Researcher: The starting design is a 72-residue minibinder against the ribosomal processing cysteine protease Prp from Eubacteriales.

Target, possibly a single domain: MIDIIFYTKNDKKYSFECSGHAGYSDYGNDIVCSAVSALVINCINSINELTDSKTKLDSDDENGGYLKFEVESALSSDVSILIESLYLGLNEIKKNYNNYIDLHIEEV

Starting binder: SRRAMLRRMRRIAEVFSERFEDQRDDFERIADEIDEILDGDLSDEELARLLVRQAALLARAAIRAIREDANR

In silico complex, binder last:
């Protein structure tokens, strides 16, 4: 089970956190983990290369299964749209693999 | 690093190419292009641009594969 939490402030997503990769990452047999990773990588790289936002990325790839990404600067509309696009893509994965992914939103 | 991210993306493309026969050529092409990028002597600016390009291609192909699998 992959757990993904999006954090919102004033109903705008500014951060997300992923956990739960370790139990299923044997030679990349977990297609759900791979799909989530592809979307997360695209979102993070798009924000970092296409916008001037300051961001923080915490990950633990050695033990598998943890990543937290956060926008530290003021949230521009461009960055907000990119994070929302990630959320929509993760919902597409959840629709097809409902029992493998939990997707939550938490207002701070 | 950007090179470590490209290697991770290459592994993801490989997983999809082995799992999804209908899109295998697309994922093999993405992986081959990543190999060319990693073999090249590219500036940091060129690497950044190509990383964004490959990440977008991989994400699009992955979602398409997931959708087409669900329709079977």
């Amino acid at each position: 089970m992959i757990d993904i939490i999006f954090y919102t402030k004033n109903d705008k997503k500014y951060s997300f956190e992923c956990s739960g990769h370790a139990g299923y990452s044997d030679y990349g047999n977990d297609i759900v983990c791979s799909a989530v990773s592809a979307l997360v990588i695209n979102c993070i790289n798009s924000i970092n290369e296409l916008t001037d936002s300051k961001t923080k990325l915490d990950s633990d790839d050695e033990n598998g299964g943890y990543l937290k990404f956060e926008v530290e600067s003021a949230l521009s509309s461009d960055v907000s749209i990119l994070i929302e696009s990630l959320y929509l893509g993760l919902n597409e994965i959840k629709k097809n693999y409902n029992n493998y992914i939990d997707l939550h939103i938490e207002e701070v | 690093s950007r090179r470590a991210m490209l290697r991770r993306m290459r592994r993801i493309a490989e997983v999809f190419s082995e799992r999804f026969e209908d899109q295998r050529d697309d994922f093999e092409r993405i992986a081959d292009e990543i190999d060319e990028i990693l073999d090249g002597d590219l500036s940091d600016e060129e690497l950044a641009r190509l990383l964004v390009r490959q990440a977008a291609l991989l994400a699009r192909a992955a979602i398409r594969a997931i959708r087409e699998d669900a329709n079977r």

How does it sit?

Modeller: All structures and binding effects here are computed predictions, with no experimental measurement behind them. The binder uses its first and third helices. The first lies along the target's Ile31, Ser34, Ala38 and Ile41, with a salt bridge from binder Arg8 to target Asp61. The third runs from the target's Glu49, Asn45 and Asn42 across to its Glu92, Asn96 and Tyr97.

Researcher: The first step is Val15Thr, in the binder's first helix. The valine only grazes the target's Ile31 and Ser34.

Modeller: The swap is predicted to be tolerated, and the start remains the running best. Threonine brushes the target's Asp30 and Ser34, while binder Arg8 loses its salt bridge and Phe16 its contact with target Ile31. A similarly sized side chain probably matters little at this fringe position.

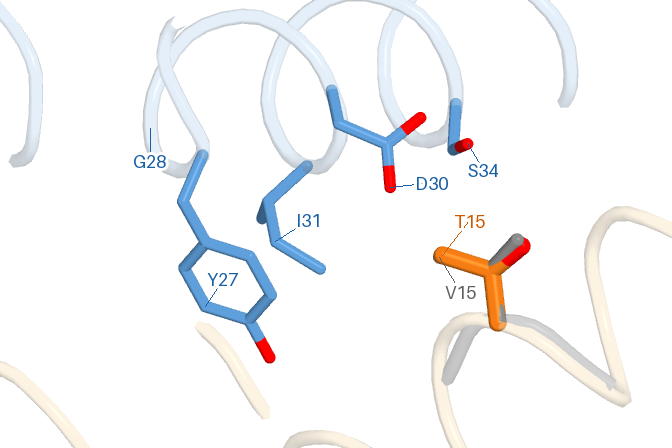
Val15Thr near the target's Asp30, Ile31 and Ser34, with the old side chain gray, the new one orange and target residues blue. Dashes in these pictures mark polar contacts in a single prediction; some don't hold up in repeat predictions, and the text doesn't count them.

Researcher: What about Phe16Tyr? That ring rests against the target's Ile31, Ser34 and Ala35.

Modeller: It is predicted to be severely damaging, and the binder can no longer be placed reliably. The added hydroxyl may find neither room nor a hydrogen-bond partner in this largely nonpolar patch.

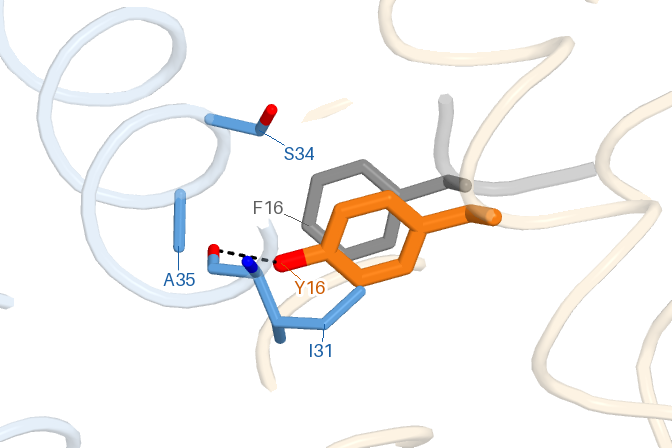
Phe16Tyr beside the target's Ile31, Ser34 and Ala35.

Researcher: In the third helix, Arg67 forms a salt bridge with the target's Glu92. How does Arg67Glu fare?

Modeller: The prediction is damaging, with no dependable bound arrangement. Replacing an attractive charge pair with neighbouring acids is the likely cause.

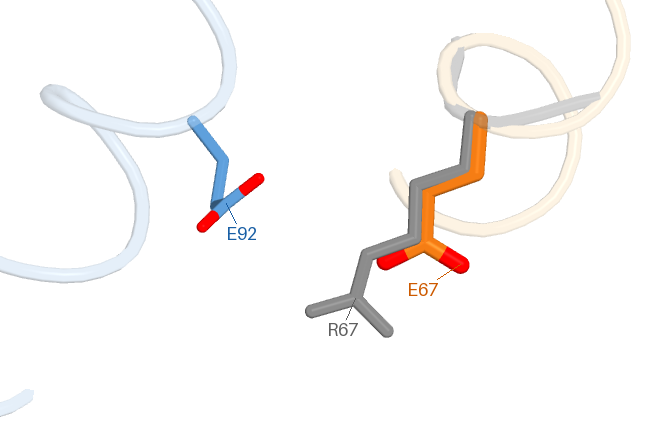
Arg67Glu opposite the target's Glu92.

Researcher: Now Val15Ile together with Ile66Ala. Val15 skims the target's Ile31 and Ser34, and Ile66 leans on its Asn96 and Tyr97.

Modeller: Together they are predicted to be very damaging, leaving the binder's position uncertain. Alanine could remove support at Tyr97, or the larger isoleucine could crowd the first helix's contact. The effects cannot be separated.

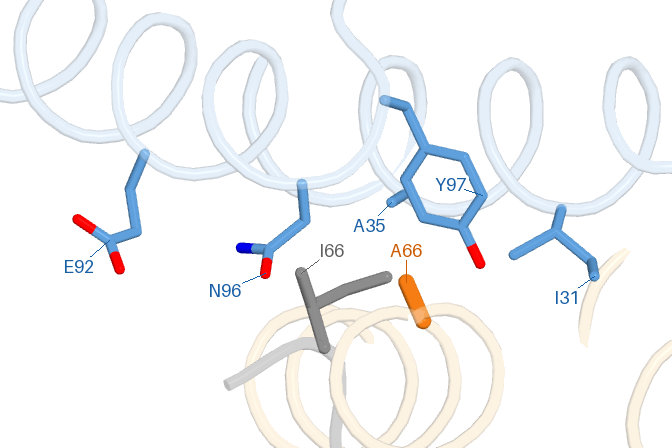
Ile66Ala with the target's Ile31, Ala35, Glu92, Asn96 and Tyr97.

Researcher: Ala55, in the third helix, sits against the target's Asn42. What does Ala55Ser do?

Modeller: This is predicted to be advantageous and gives a new running best. Serine keeps that contact and hydrogen-bonds to the target's Asn42 and Asn45. Its hydroxyl probably satisfies those amides while adding very little bulk.

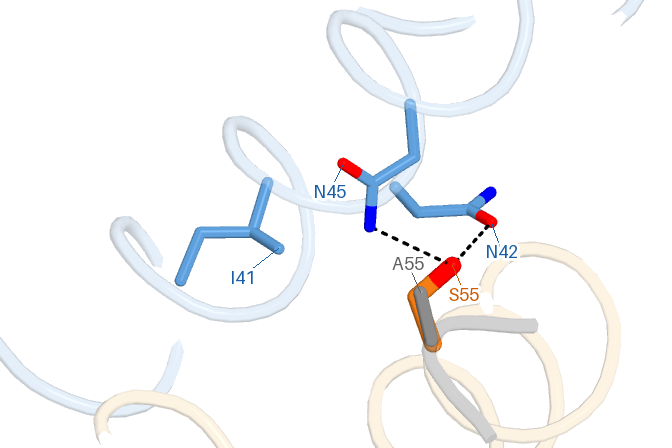
Ala55Ser next to the target's Ile41, Asn42 and Asn45.

Researcher: And Ile12Val? The isoleucine covers the target's Ser34, Ser37 and Ala38 from the first helix.

Modeller: That step is predicted to be damaging, so Ile12 stays. Valine holds on to Ser34 alone. Being a carbon shorter, it apparently cannot span this stretch of small target side chains.

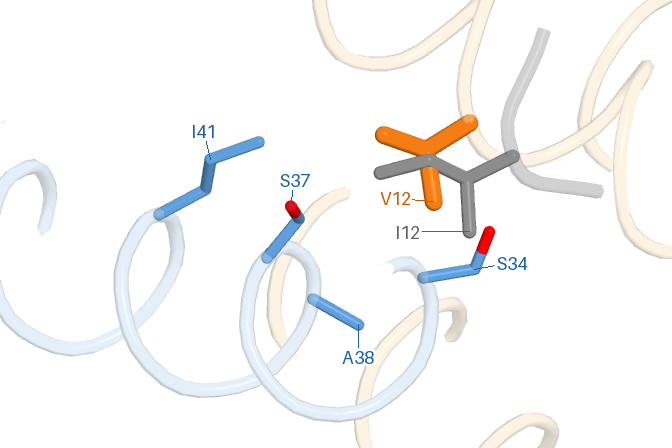
Ile12Val facing the target's Ser34, Ser37, Ala38 and Ile41.

Researcher: Take Ala56Asn, in the third helix. The alanine has a backbone hydrogen bond with the target's Asn42.

Modeller: The prediction is advantageous, and Asn56 joins Ser55 in the running best. The asparagine only just reaches Asn42. Binder Ser55 loses its bond to target Asn45, and binder Ile63 trades the target's Ile93 for Gly89. These contacts don't explain the gain.

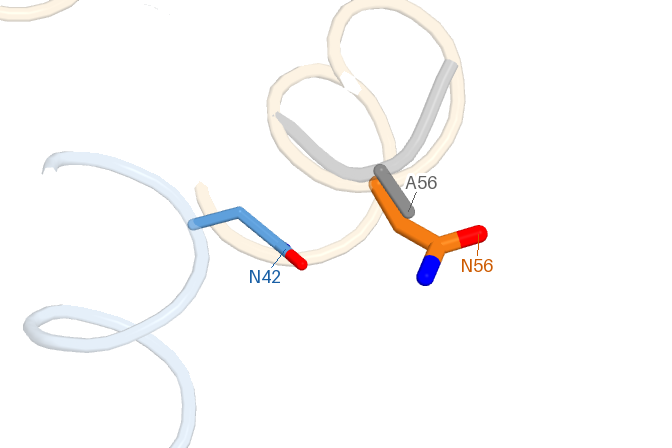
Ala56Asn beside the target's Asn42.

Researcher: What if Val15Thr comes with Ser55Trp? Val15 lightly touches the target's Asp30, Ile31 and Ser34. Ser55 nestles against its Ile41 and Asn42, hydrogen-bonding to the latter.

Modeller: The pair is predicted to be heavily damaging, and no reliable complex emerges. Val15Thr alone was tolerated in the starting design, so suspicion falls on tryptophan, which is probably too large for a spot that suits alanine and serine.

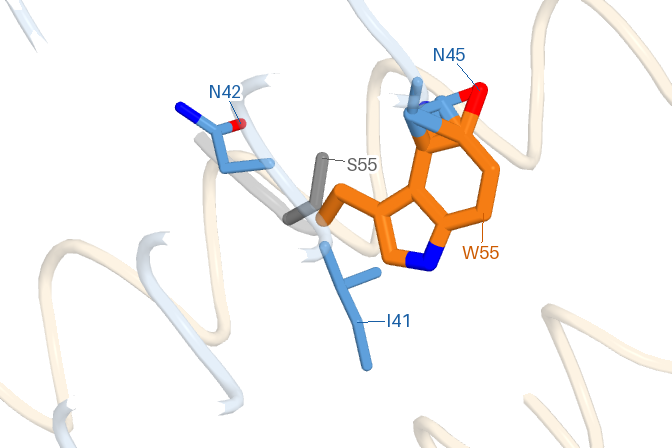
Ser55Trp with the target's Ile41, Asn42 and Asn45.

Researcher: How about Arg67Lys? The arginine lies against the target's Glu92 and makes its salt bridge there.

Modeller: Lysine is predicted to be tolerated, without displacing the running best. It meets the target's Glu92 and Asn96 only faintly, and binder Ile63 regains target Ile93. Set beside the glutamate result, this suggests that positive charge matters more than the exact salt bridge.

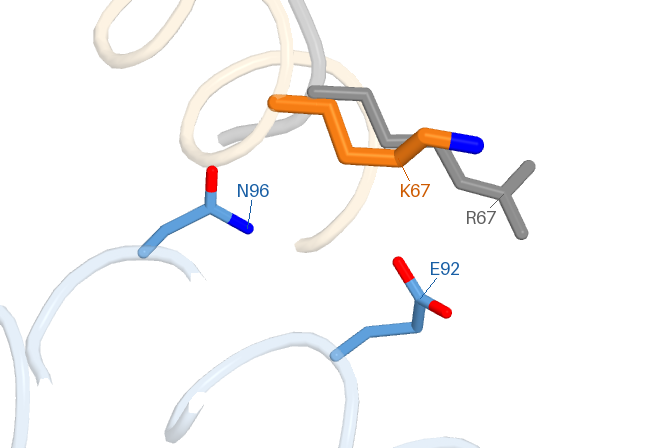
Arg67Lys near the target's Glu92 and Asn96.

Researcher: Leu51, early in the third helix, presses on the target's Asn45. What happens with Leu51Ala?

Modeller: It is predicted to be advantageous, and the running best takes it on. Alanine scarcely reaches Asn45, but binder Ser55 recovers its hydrogen bond to that residue. Removing the leucine may free the amide to turn toward a polar partner.

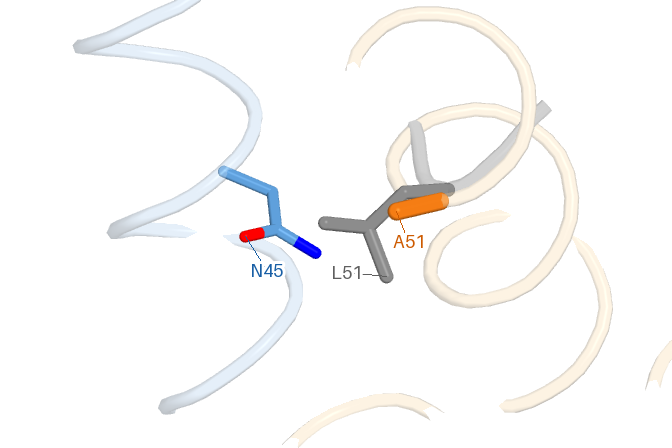
Leu51Ala beside the target's Asn45.

Researcher: Next, Arg19Gln with Arg67Ile. Arg19, in the first helix, hydrogen-bonds to the target's Asn29 backbone and rests on its Ile31. Arg67 still pairs with target Glu92.

Modeller: A strongly damaging effect is predicted. Gln19 contacts the target's Tyr27 and Ile31 without the hydrogen bond, and Ile67 merely brushes its Glu92 and Asn96. Binder Ile66 picks up target Ile31. Losing positive charge at both ends of an acid-flanked site may be responsible, though neither swap can be singled out.

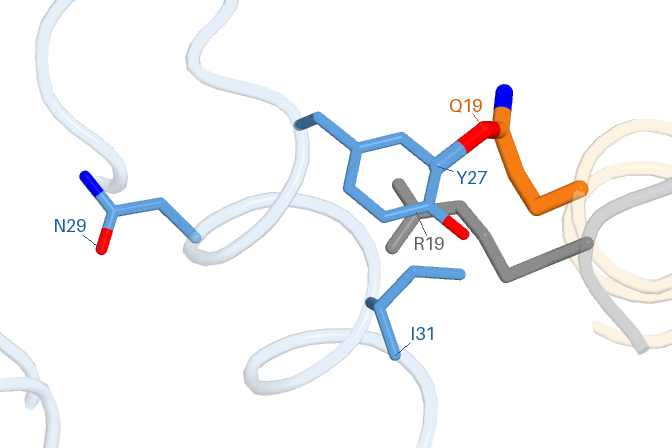
Arg19Gln with the target's Tyr27, Asn29 and Ile31.

Researcher: What does Phe16Arg do, where the ring lies on the target's Ile31, Ser34 and Ala35?

Modeller: Arginine is predicted to be severely damaging, with no trustworthy placement of the binder. It likely buries a charge, and the target's nearby Asp30 does not appear to compensate. As with tyrosine, a polar group seems to suit this patch poorly.

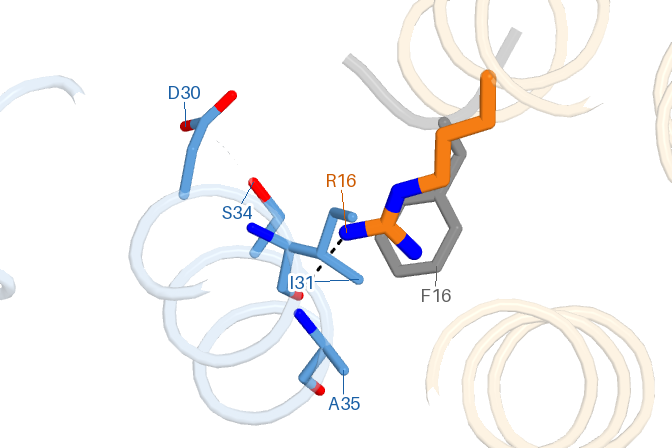
Phe16Arg among the target's Asp30, Ile31, Ser34 and Ala35.

Researcher: Met9, in the first helix, contacts the target's Ile41. And if the swap is Met9Leu?

Modeller: Then the prediction is damaging. Leucine still meets Ile41, but binder Ser55 loses its bond to target Asn45, and Arg67 fits less closely against target Glu92. The branched side chain may seat the helices differently from flexible methionine.

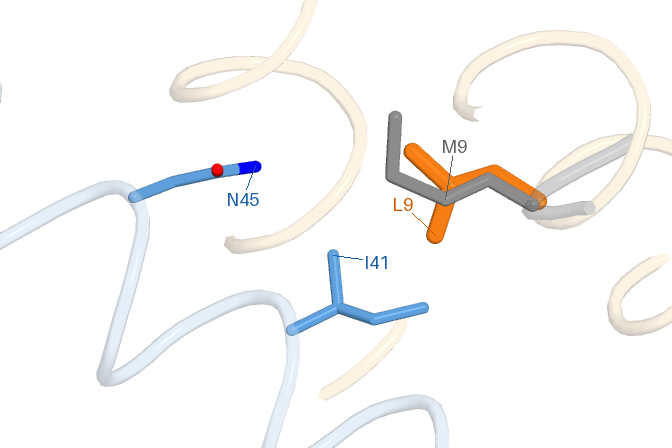
Met9Leu near the target's Ile41 and Asn45.

Researcher: Consider Arg19Lys by itself. The arginine bonds to the target's Asn29 backbone and leans on its Ile31.

Modeller: This one is predicted to be tolerated, and the running best keeps arginine. Lysine retains the Ile31 contact but not the hydrogen bond, so a long, positive side chain seems sufficient.

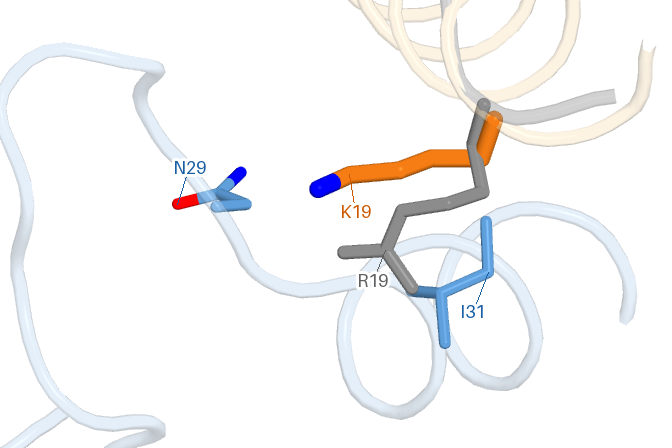
Arg19Lys beside the target's Asn29 and Ile31.

Researcher: The binder's Arg49, in the third helix, makes no lasting contact with the target. What of Arg49Glu?

Modeller: The reversal is predicted to be tolerated, but it is not carried forward. The glutamate also stays clear of the target, while binder Arg19 gains contact with target Tyr27. Charge probably counts for little this far from the contact surface.

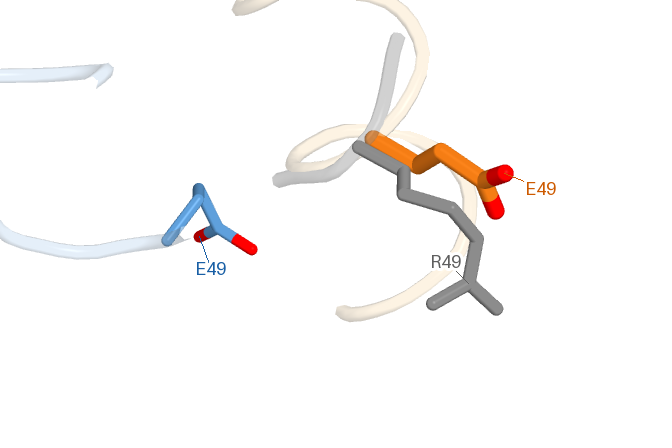
The binder's Arg49Glu, shown with the target's Glu49.

Researcher: Now Glu21Pro with Val52Ala. Glu21 is in a binder loop, with no persistent target contact. Val52, in the third helix, sits against the target's Asn45 and Glu49.

Modeller: The combination is predicted to be advantageous, and both swaps enter the running best. Pro21 remains off the interface, Ala52 keeps only the Glu49 contact, and binder Val15 settles onto target Ile31. Proline may stiffen the loop, or alanine may ease crowding at Asn45, but the credit cannot be assigned.

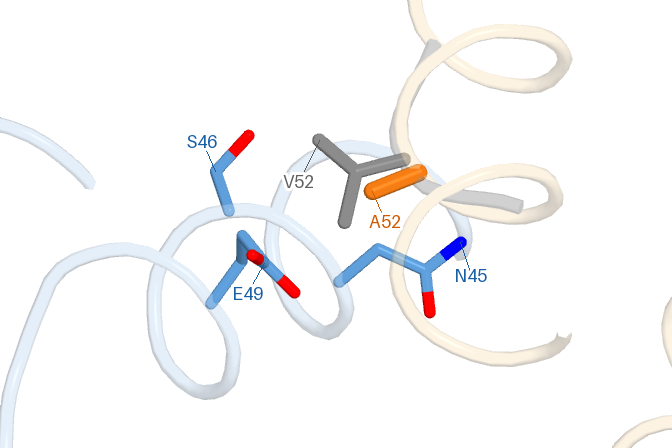
Val52Ala facing the target's Asn45, Ser46 and Glu49.

Researcher: And Ile63Leu? The isoleucine reaches from the third helix to the target's Leu39 and Ile93.

Modeller: Leucine is predicted to be tolerated, leaving the running best unchanged. It makes the same contacts, so this hydrophobic patch appears to accept either shape.

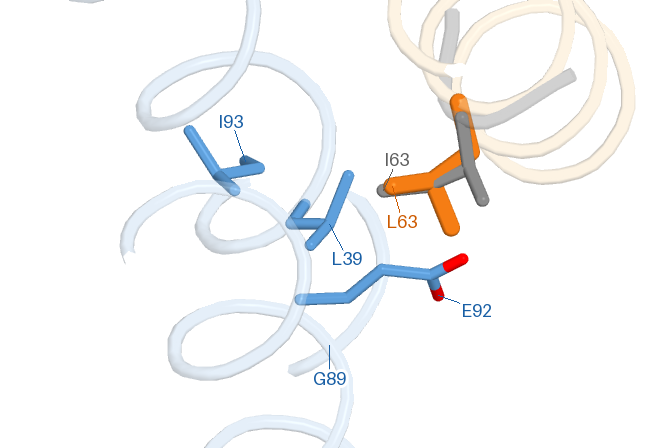
Ile63Leu with the target's Leu39, Gly89, Glu92 and Ile93.

Researcher: Which design comes out best overall?

Modeller: The one carrying Glu21Pro, Leu51Ala, Val52Ala, Ala55Ser and Ala56Asn. It is predicted to bind far better than the start, with a confidently modelled interface.

Final binder: SRRAMLRRMRRIAEVFSERFPDQRDDFERIADEIDEILDGDLSDEELARLAARQSNLLARAAIRAIREDANR

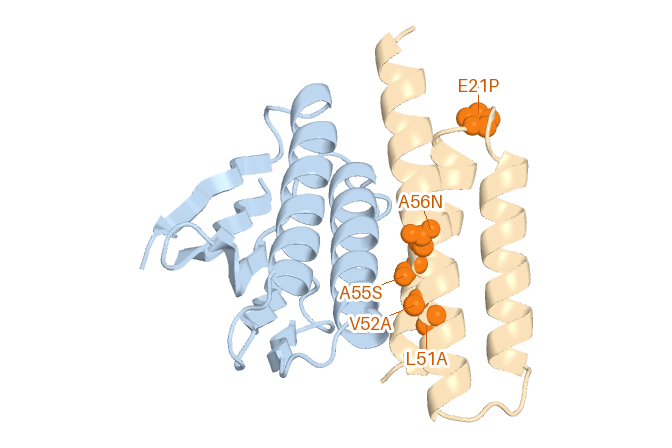
The whole final complex, with the target pale blue, the binder pale orange and side chains that differ from the start as orange spheres.

Researcher: So what does this target want from a binder?

Modeller: The predictions favor a well-fitted nonpolar face on the first helix: Phe16 against the target's Ile31, Ser34 and Ala35, Ile12 across its Ser34, Ser37 and Ala38, and Met9 on its Ile41. On the third helix, isoleucine or leucine at binder position 63 covers the target's Leu39 and Ile93. Binder Ile66 stays against target Asn96 and Tyr97, though its own contribution is unresolved.

Around the target's Asn42 and Asn45, they favor small side chains, with binder Ser55 supplying hydrogen bonds and alanine at 51 and perhaps 52 leaving room. Asparagine at 56 is also favored, for unclear reasons. At the edges, arginine or lysine suits binder positions 19 and 67, the latter facing target Glu92.

The predictions argue against a polar or charged group at binder position 16, a shorter side chain at 12, leucine at 9, an acid at 67 and, most likely, a bulky residue at 55.